The target was a DUF6907 domain-containing protein from Nocardioides.

Target sequence: MGSRHGQHDPAHAPTWLTAPCPPWCTRSHREQDHPEDRRHQDDGTVVPVVLGRVEPGRLGYLAQAGEVVVQRIRDLPPGAPTWLVIAESERARTPLVLSEESAARLRSALPEPT

Starting binder sequence: DRRYKLLHEARRFVKELIKEFERRAGGDEELRSRAEGFEYLAREKFRAFADFFKREIESSEGVSEEEARRYVRRFMRSIRRLYERIRRRR

Here is the predicted structure of the unmutated complex.
Amino acid sequence: MGSRHGQHDPAHAPTWLTAPCPPWCTRSHREQDHPEDRRHQDDGTVVPVVLGRVEPGRLGYLAQAGEVVVQRIRDLPPGAPTWLVIAESERARTPLVLSEESAARLRSALPEPT
Amino acid sequence: DRRYKLLHEARRFVKELIKEFERRAGGDEELRSRAEGFEYLAREKFRAFADFFKREIESSEGVSEEEARRYVRRFMRSIRRLYERIRRRR
Repeated sequence: MGSRHGQHDPAHAPTWLTAPCPPWCTRSHREQDHPEDRRHQDDGTVVPVVLGRVEPGRLGYLAQAGEVVVQRIRDLPPGAPTWLVIAESERARTPLVLSEESAARLRSALPEPT
Repeated sequence: DRRYKLLHEARRFVKELIKEFERRAGGDEELRSRAEGFEYLAREKFRAFADFFKREIESSEGVSEEEARRYVRRFMRSIRRLYERIRRRR
């Protein structure tokens, strides 16, 4: 793990970072970071998908290849929740943002493929 | 540092485009969904750019103010293109 895995080198931690990074945080935290950029996040996991699209005048779904990014985010204050963001990498639509608890429920709810 | 002022300029540009998209979307649900998606993508692209930009400034060879300005202009152009593509998508 390099120094860019959060707080592996506390002697060089920025003064505004008062708690250690979660182990999944890959963001370099710098003293000069703007307050809006001061958060923990991973690089995201790219998941290749086949999206079902509805088009006017057609029955059923049309298959479309695409990508979804799954990203963990947490704000700085100790005790802030971890969010799981699920977003299409190429299309700008409202991301799905789930708490860790809700993400676990979603995972448990997925049926086994038949 | 004047190079960091350029980075703040890029941040302001992104935030202004986000606000512009939200304003144009109004109460249209499709456009509001696109505006929310644009905000996520644009902010993530800005954060990646900011990390790259800071690394370039911190490199042993450094980056001149002109080179930094060139990076920012290219970034702002790419964000403008993303904005227009998403806003006009059919």

All structures and effects on binding described here were computed, not measured in a laboratory.

## Mutant 1: Glu36Ala

Following Glu36Ala, the binder was predicted to bind more tightly than the starting design. Glu36, in the binder's second helix, had hydrogen-bonded to target Thr94 and packed against it. Alanine kept the packing, and binder Leu41 gained contact with target Ser89, so the polar bond was apparently dispensable. This mutant became the template, the best design so far and the basis for further substitutions.

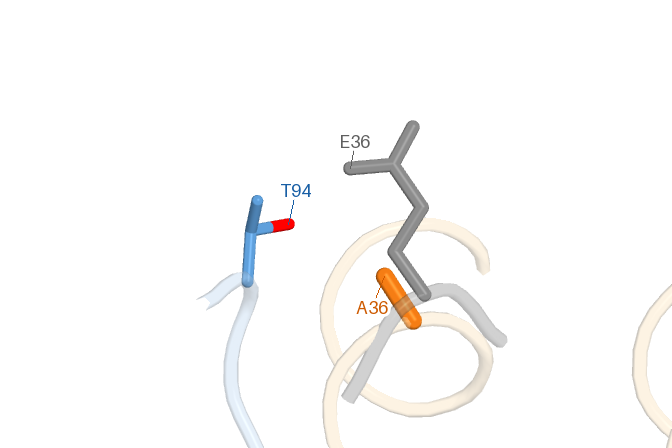
Glu36Ala beside target Thr94, with the old side chain in gray, the new one in orange and target residues in blue. Throughout, dashed lines are the polar contacts of just the one model drawn; a bond that most other predictions lack is treated as absent in the text.

## Mutant 2: Arg34Leu

With Arg34Leu, the binder was expected to bind less avidly than the template. Either side chain only grazed target Ala92. The losses came nearby, where binder Glu30 gave up its salt bridge to target Arg93 and binder Ser33 its bonds to the target's Thr94 backbone, suggesting an indirect effect.

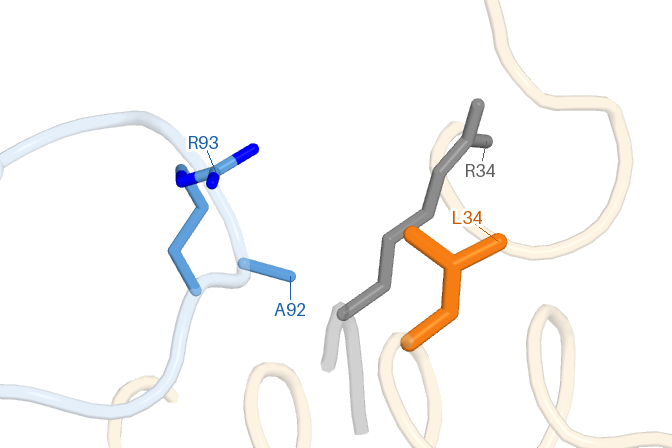
Arg34Leu with target Ala92 and Arg93.

## Mutant 3: Asp51Arg + Glu58Asn

Adding Asp51Arg + Glu58Asn made predicted binding far weaker, and the binder could not be placed reliably. Further along the second helix, Asp51 had lain near target Arg27 and Arg30, while Glu58 had formed a salt bridge with Arg30. Trading acids for positive and neutral groups probably suited this basic loop poorly, though neither substitution could be blamed individually.

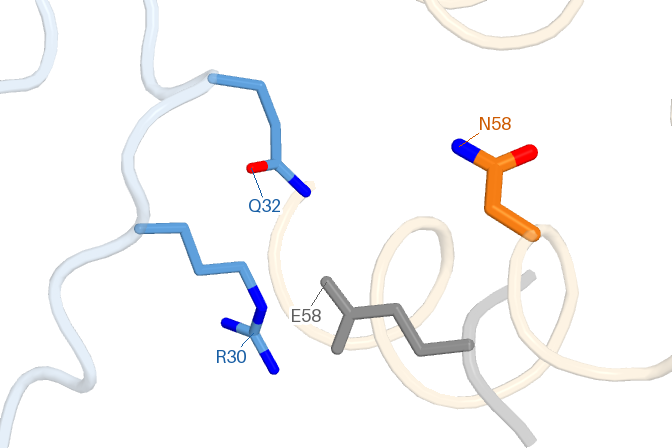
Glu58Asn, overlaid on the template's pose, with target Arg30 and Gln32.

## Mutant 4: Arg11Leu

Here Arg11Leu sharply lowered computed binding and left the pose uncertain. From the binder's first helix, Arg11 had rested against target His34 and formed salt bridges with target Glu36 and Asp37. Leucine offered that acidic patch no countercharge, the likely reason for the loss.

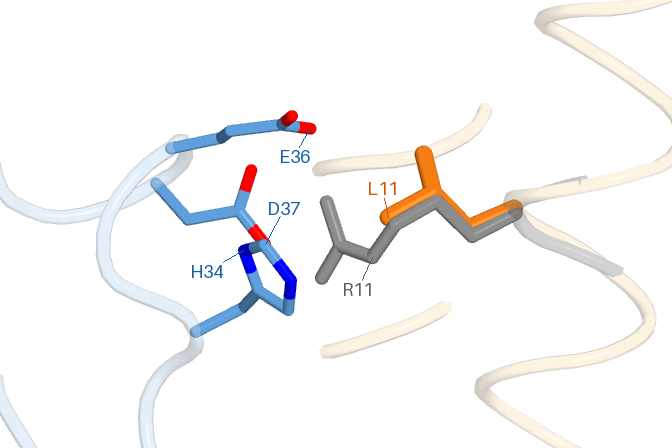
Arg11Leu, overlaid on the template's pose, with target His34, Glu36 and Asp37.

## Mutant 5: Phe46Val

The Phe46Val mutant's affinity was estimated to be far below the template's, with no dependable pose. Binder Phe46 had only brushed target Asp37, too little to explain the result. Its ring may instead have supported the packing of the binder's own helices.

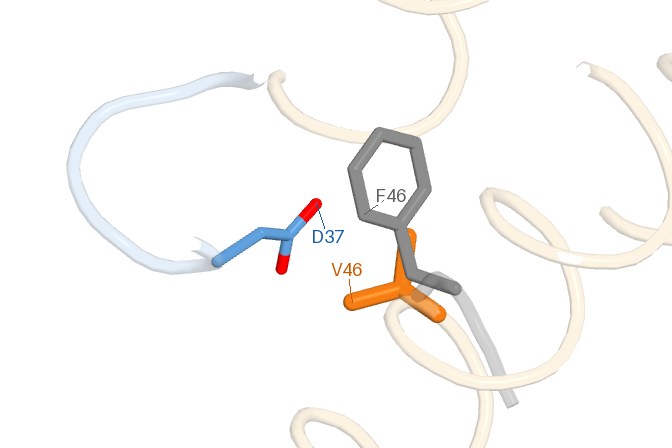
Phe46Val near target Asp37.

## Mutant 6: Arg47Ser

Following Arg47Ser, modelled binding tightened. Binder Arg47 had formed a salt bridge with target Asp37, but had also pressed against target Arg27 and Arg39. Serine hydrogen-bonded to target Arg27 and Gln41, and binder Glu44 switched its salt bridge from Arg39 to Arg27. Relief from crowded positive charges plausibly outweighed the lost pairing with Asp37. This became the template.

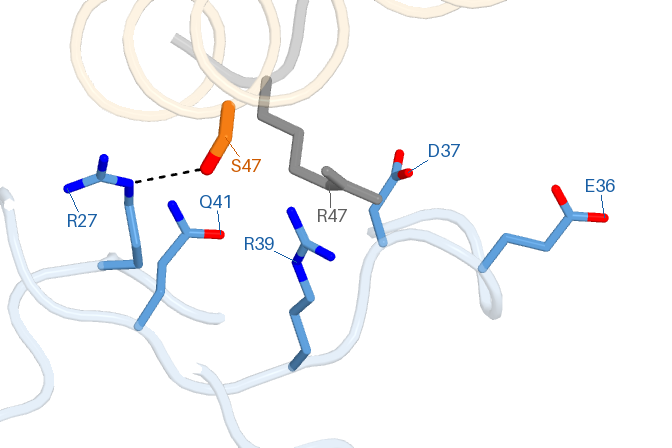
Arg47Ser among target Arg27, Glu36, Asp37, Arg39 and Gln41.

## Mutant 7: His8Glu + Ser33Ala

With His8Glu + Ser33Ala, the binder was predicted to bind much less avidly. Binder position 8 was peripheral, skimming target Gln32 before and His34 afterward. Alanine at binder position 33 kept the backbone-to-backbone bond with target Thr94 but lost those made by the serine hydroxyl, and binder Arg11 lost its hydrogen bond to His34. New salt bridges elsewhere evidently did not compensate, and either substitution could have been responsible.

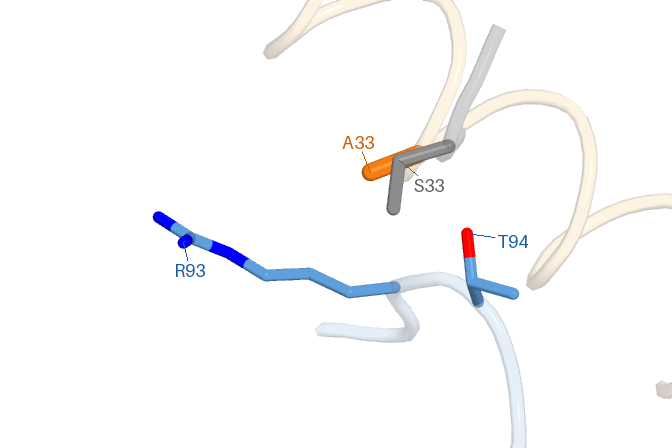
Ser33Ala with target Arg93 and Thr94.

## Mutant 8: Arg11Gln + Tyr40Val

Adding Arg11Gln + Tyr40Val greatly weakened computed binding, and no trustworthy pose emerged. Glutamine lacked the charge that had paired binder Arg11 with target Glu36 and Asp37. Binder Tyr40 had covered target Val85, Ala87 and Pro95 while hydrogen-bonding to Gln71, and valine had neither its reach nor its hydroxyl. Both losses may have contributed.

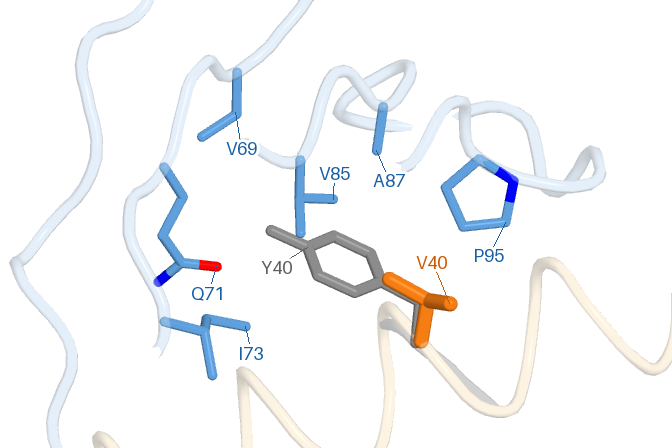
Tyr40Val, overlaid on the template's pose, with target Val69, Gln71, Ile73, Val85, Ala87 and Pro95.

## Mutant 9: Leu41Trp

Here Leu41Trp lowered predicted binding. Binder Leu41 had sat against target Ser89 and Ala92. Tryptophan spread over target Val69, Ala87, Glu88 and Ser89 and hydrogen-bonded to the Glu88 backbone, but no longer packed against Ala92. The broader contact did not explain the decline, although the bulky ring may have fitted awkwardly.

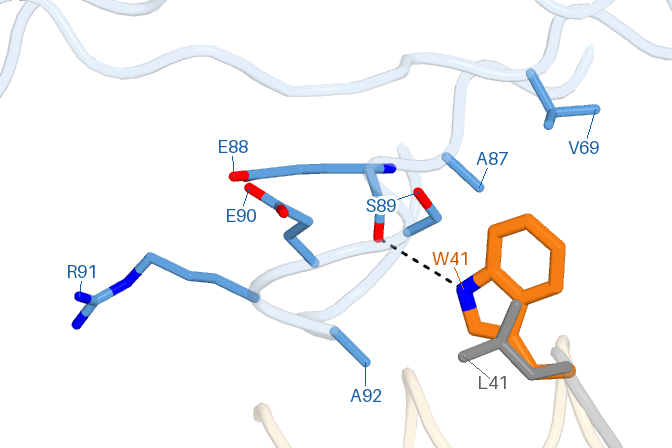
Leu41Trp with target Val69 and the stretch from Ala87 to Ala92.

## Mutant 10: Ala48Lys + Arg89Gln

The affinity of the Ala48Lys + Arg89Gln mutant was estimated to exceed the template's. Binder Ala48 had scarcely reached target Arg27, whereas lysine hydrogen-bonded to the backbone of target Asp43. Near the binder's C-terminus, glutamine kept Arg89's bond to the target's Ala92 backbone without placing a positive charge beside target Arg91 and Arg93. Binder Asp51 also gained a salt bridge to Arg27. Either substitution might have helped, and both entered the template.

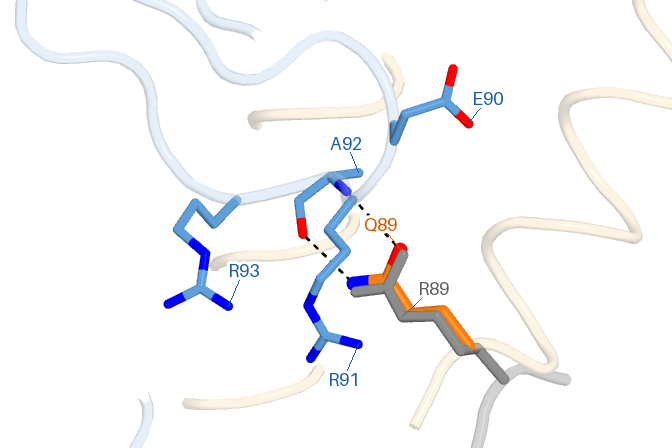
Arg89Gln with target Glu90, Arg91, Ala92 and Arg93.

## Mutant 11: Arg43Glu

Following Arg43Glu, the binder was expected to bind far less tightly. Binder Arg43 had made only glancing contact with target Arg39. Glutamate put a negative charge near target Asp37, and binder Arg11 lost its hydrogen bond to target His34. Repulsion probably unsettled the binder's hold on the acidic patch.

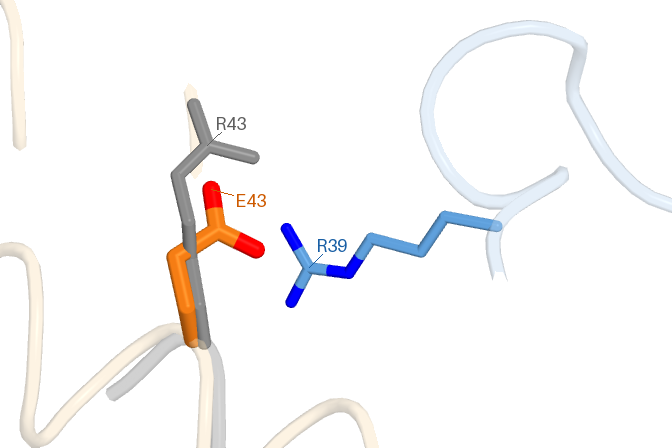
Arg43Glu near target Arg39.

## Mutant 12: Asp51Glu

With Asp51Glu, modelled binding stayed about the same. The longer acid on the binder lost the salt bridge to target Arg27, but kept the bond to the target's Ser28 backbone and added one to its side chain. The exchange appeared roughly even, and the template retained Asp51.

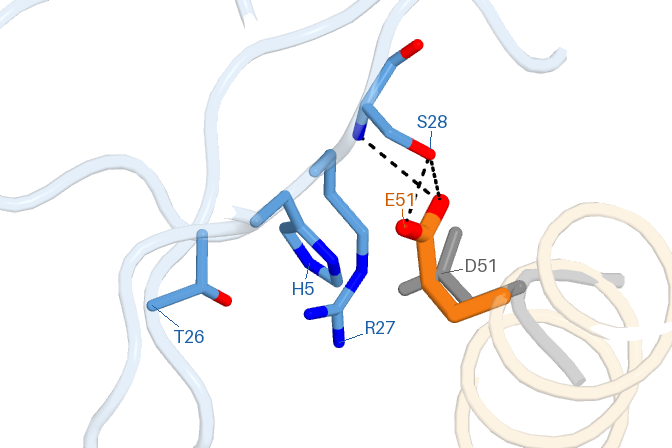
Asp51Glu with target His5, Thr26, Arg27 and Ser28.

## Mutant 13: Glu44Leu

Adding Glu44Leu made predicted binding tighter. Binder Glu44 had hydrogen-bonded to target Gln41 and Gln71, while leucine only lightly touched those residues, Asp43 and Val69. Binder Lys48 now packed against target Asp43, and binder Asp51 against target Ser28. Removing a charge from a partly nonpolar site near Asp43 may have been worth more than the hydrogen bonds. This became the template.

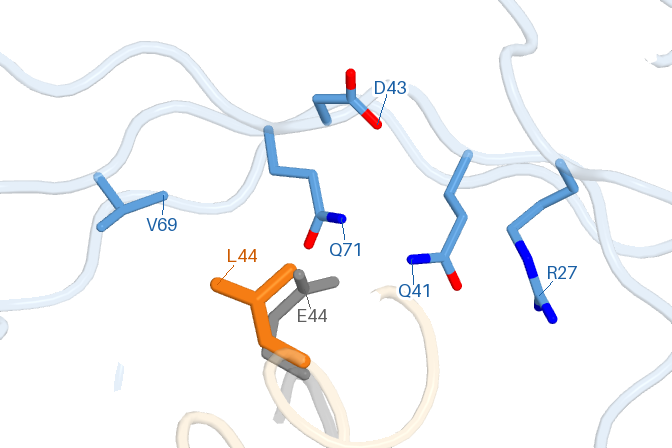
Glu44Leu among target Arg27, Gln41, Asp43, Val69 and Gln71.

## Mutant 14: Tyr40Leu

Here Tyr40Leu lowered computed binding drastically. Leucine still lay against target Val85, Ala87 and Pro95, but could not hydrogen-bond to Gln71. Hydrophobic contact alone seemed insufficient at this binder position, pointing to a role for tyrosine's hydroxyl, its flat ring or both.

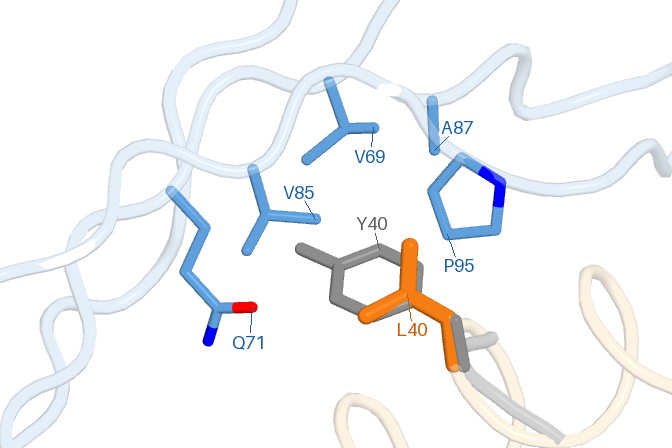
Tyr40Leu with target Val69, Gln71, Val85, Ala87 and Pro95.

## Mutant 15: Arg11Glu + Lys48Pro

Affinity for the target was estimated to be far lower in the Arg11Glu + Lys48Pro mutant, whose pose was unreliable. Glutamate reversed the charge that had faced target Glu36 and Asp37. Proline removed the side chain that had reached target Asp43 and risked kinking the binder's second helix. Their effects could not be separated.

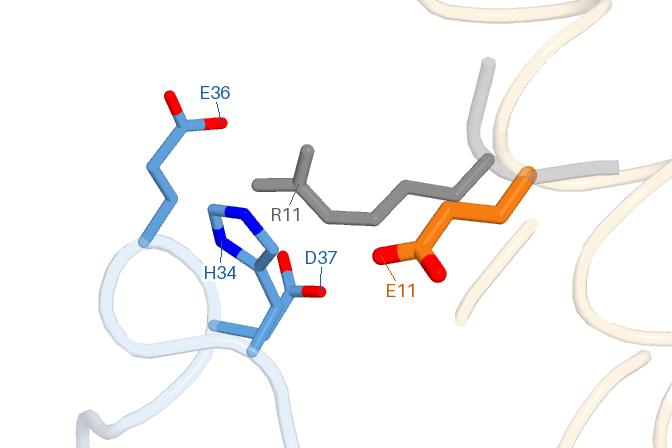
Arg11Glu with target His34, Glu36 and Asp37.

## Mutant 16: Glu58Leu

Following Glu58Leu, the binder was predicted to bind about as tightly as the template. The salt bridge to target Arg30 disappeared, but binder Tyr4 gained a hydrogen bond to target Asp33, and binder Lys54 a backbone bond with Arg30. The salt bridge thus looked replaceable, though the template kept Glu58.

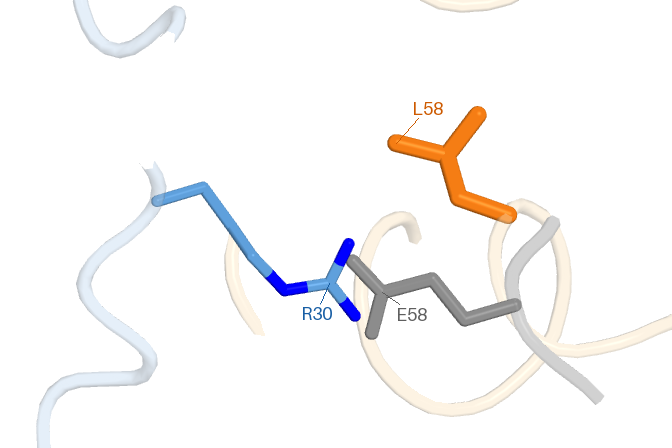
Glu58Leu beside target Arg30.

## Mutant 17: Tyr40Pro + Asp51Ser

With Tyr40Pro + Asp51Ser, the binder was expected to bind far less avidly. Of tyrosine's partners on the target, proline retained only Pro95, and it may have distorted the helix. Serine offered target Arg27 a hydrogen bond in place of a salt bridge. The pose shifted, and binder Ser33 lost its bonds to the target's Thr94 backbone. The earlier Tyr40Leu result made position 40 a likely contributor, without clearing position 51.

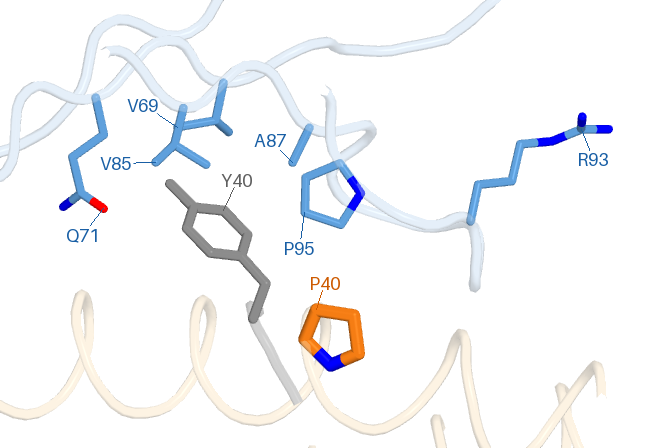
Tyr40Pro with target Val69, Gln71, Val85, Ala87, Arg93 and Pro95.

## Mutant 18: Gly37Trp + Lys54Val

Adding Gly37Trp + Lys54Val made modelled binding far weaker and left the binder's placement in doubt. Binder Gly37 had lain just off the target loop from Ala92 to Pro95, probably leaving little room for tryptophan. Valine could not reproduce binder Lys54's salt bridge to target Asp33 or its side-chain bond to the Ser28 backbone. Either substitution could have accounted for the loss.

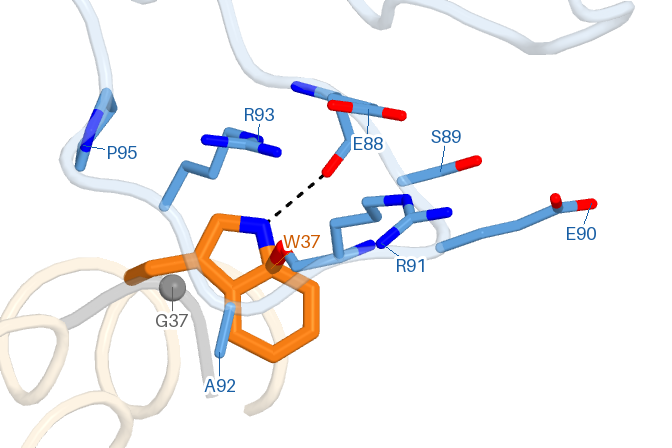
Gly37Trp with the target stretch from Glu88 to Arg93, and Pro95.

## The final design

Mutant 13 was the best overall, carrying Glu36Ala + Glu44Leu + Arg47Ser + Ala48Lys + Arg89Gln. It was predicted to bind far better than the starting design, with a confidently modelled interface.

Final binder sequence: DRRYKLLHEARRFVKELIKEFERRAGGDEELRSRAAGFEYLARLKFSKFADFFKREIESSEGVSEEEARRYVRRFMRSIRRLYERIRRQR

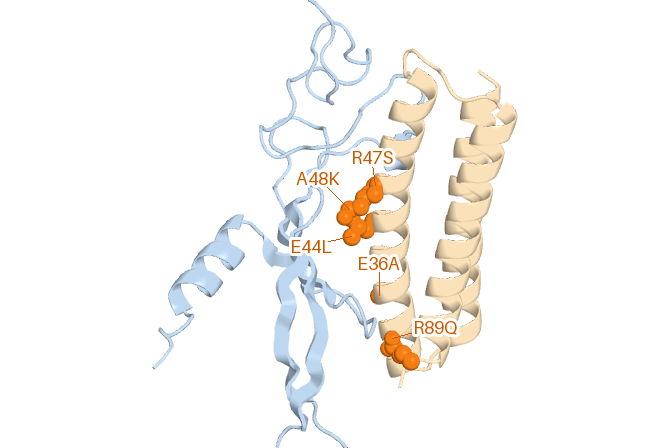
The final complex, with the target in pale blue, the binder in pale orange and side chains differing from the start as orange spheres.

## What the target wanted

The predictions favored two anchors on the binder: a positively charged Arg11 against target Glu36 and Asp37, and an aromatic, hydrogen-bonding Tyr40 spanning target Gln71, Val85, Ala87 and Pro95. Binder Ser33 bonded to target Thr94, while Asp51 and Lys54 engaged the loop from Arg27 to Asp33, although their individual necessity was not established. Position 51 accepted either acid, and position 58 tolerated leucine.

Elsewhere, the predictions favored uncharged binder side chains: alanine at 36, leucine at 44 and a small, polar serine at 47 beside the target's arginines. Lysine at 48, reaching target Asp43, and glutamine at 89, beside the basic Arg91–Arg93 stretch, were favored as a pair.

They argued against an acid at binder position 43, tryptophan at 41, and the loss of Arg34 or Phe46 despite their slight contact with the target. Bulk at 37 and proline within the second helix also looked best avoided, though both were tried only alongside other substitutions.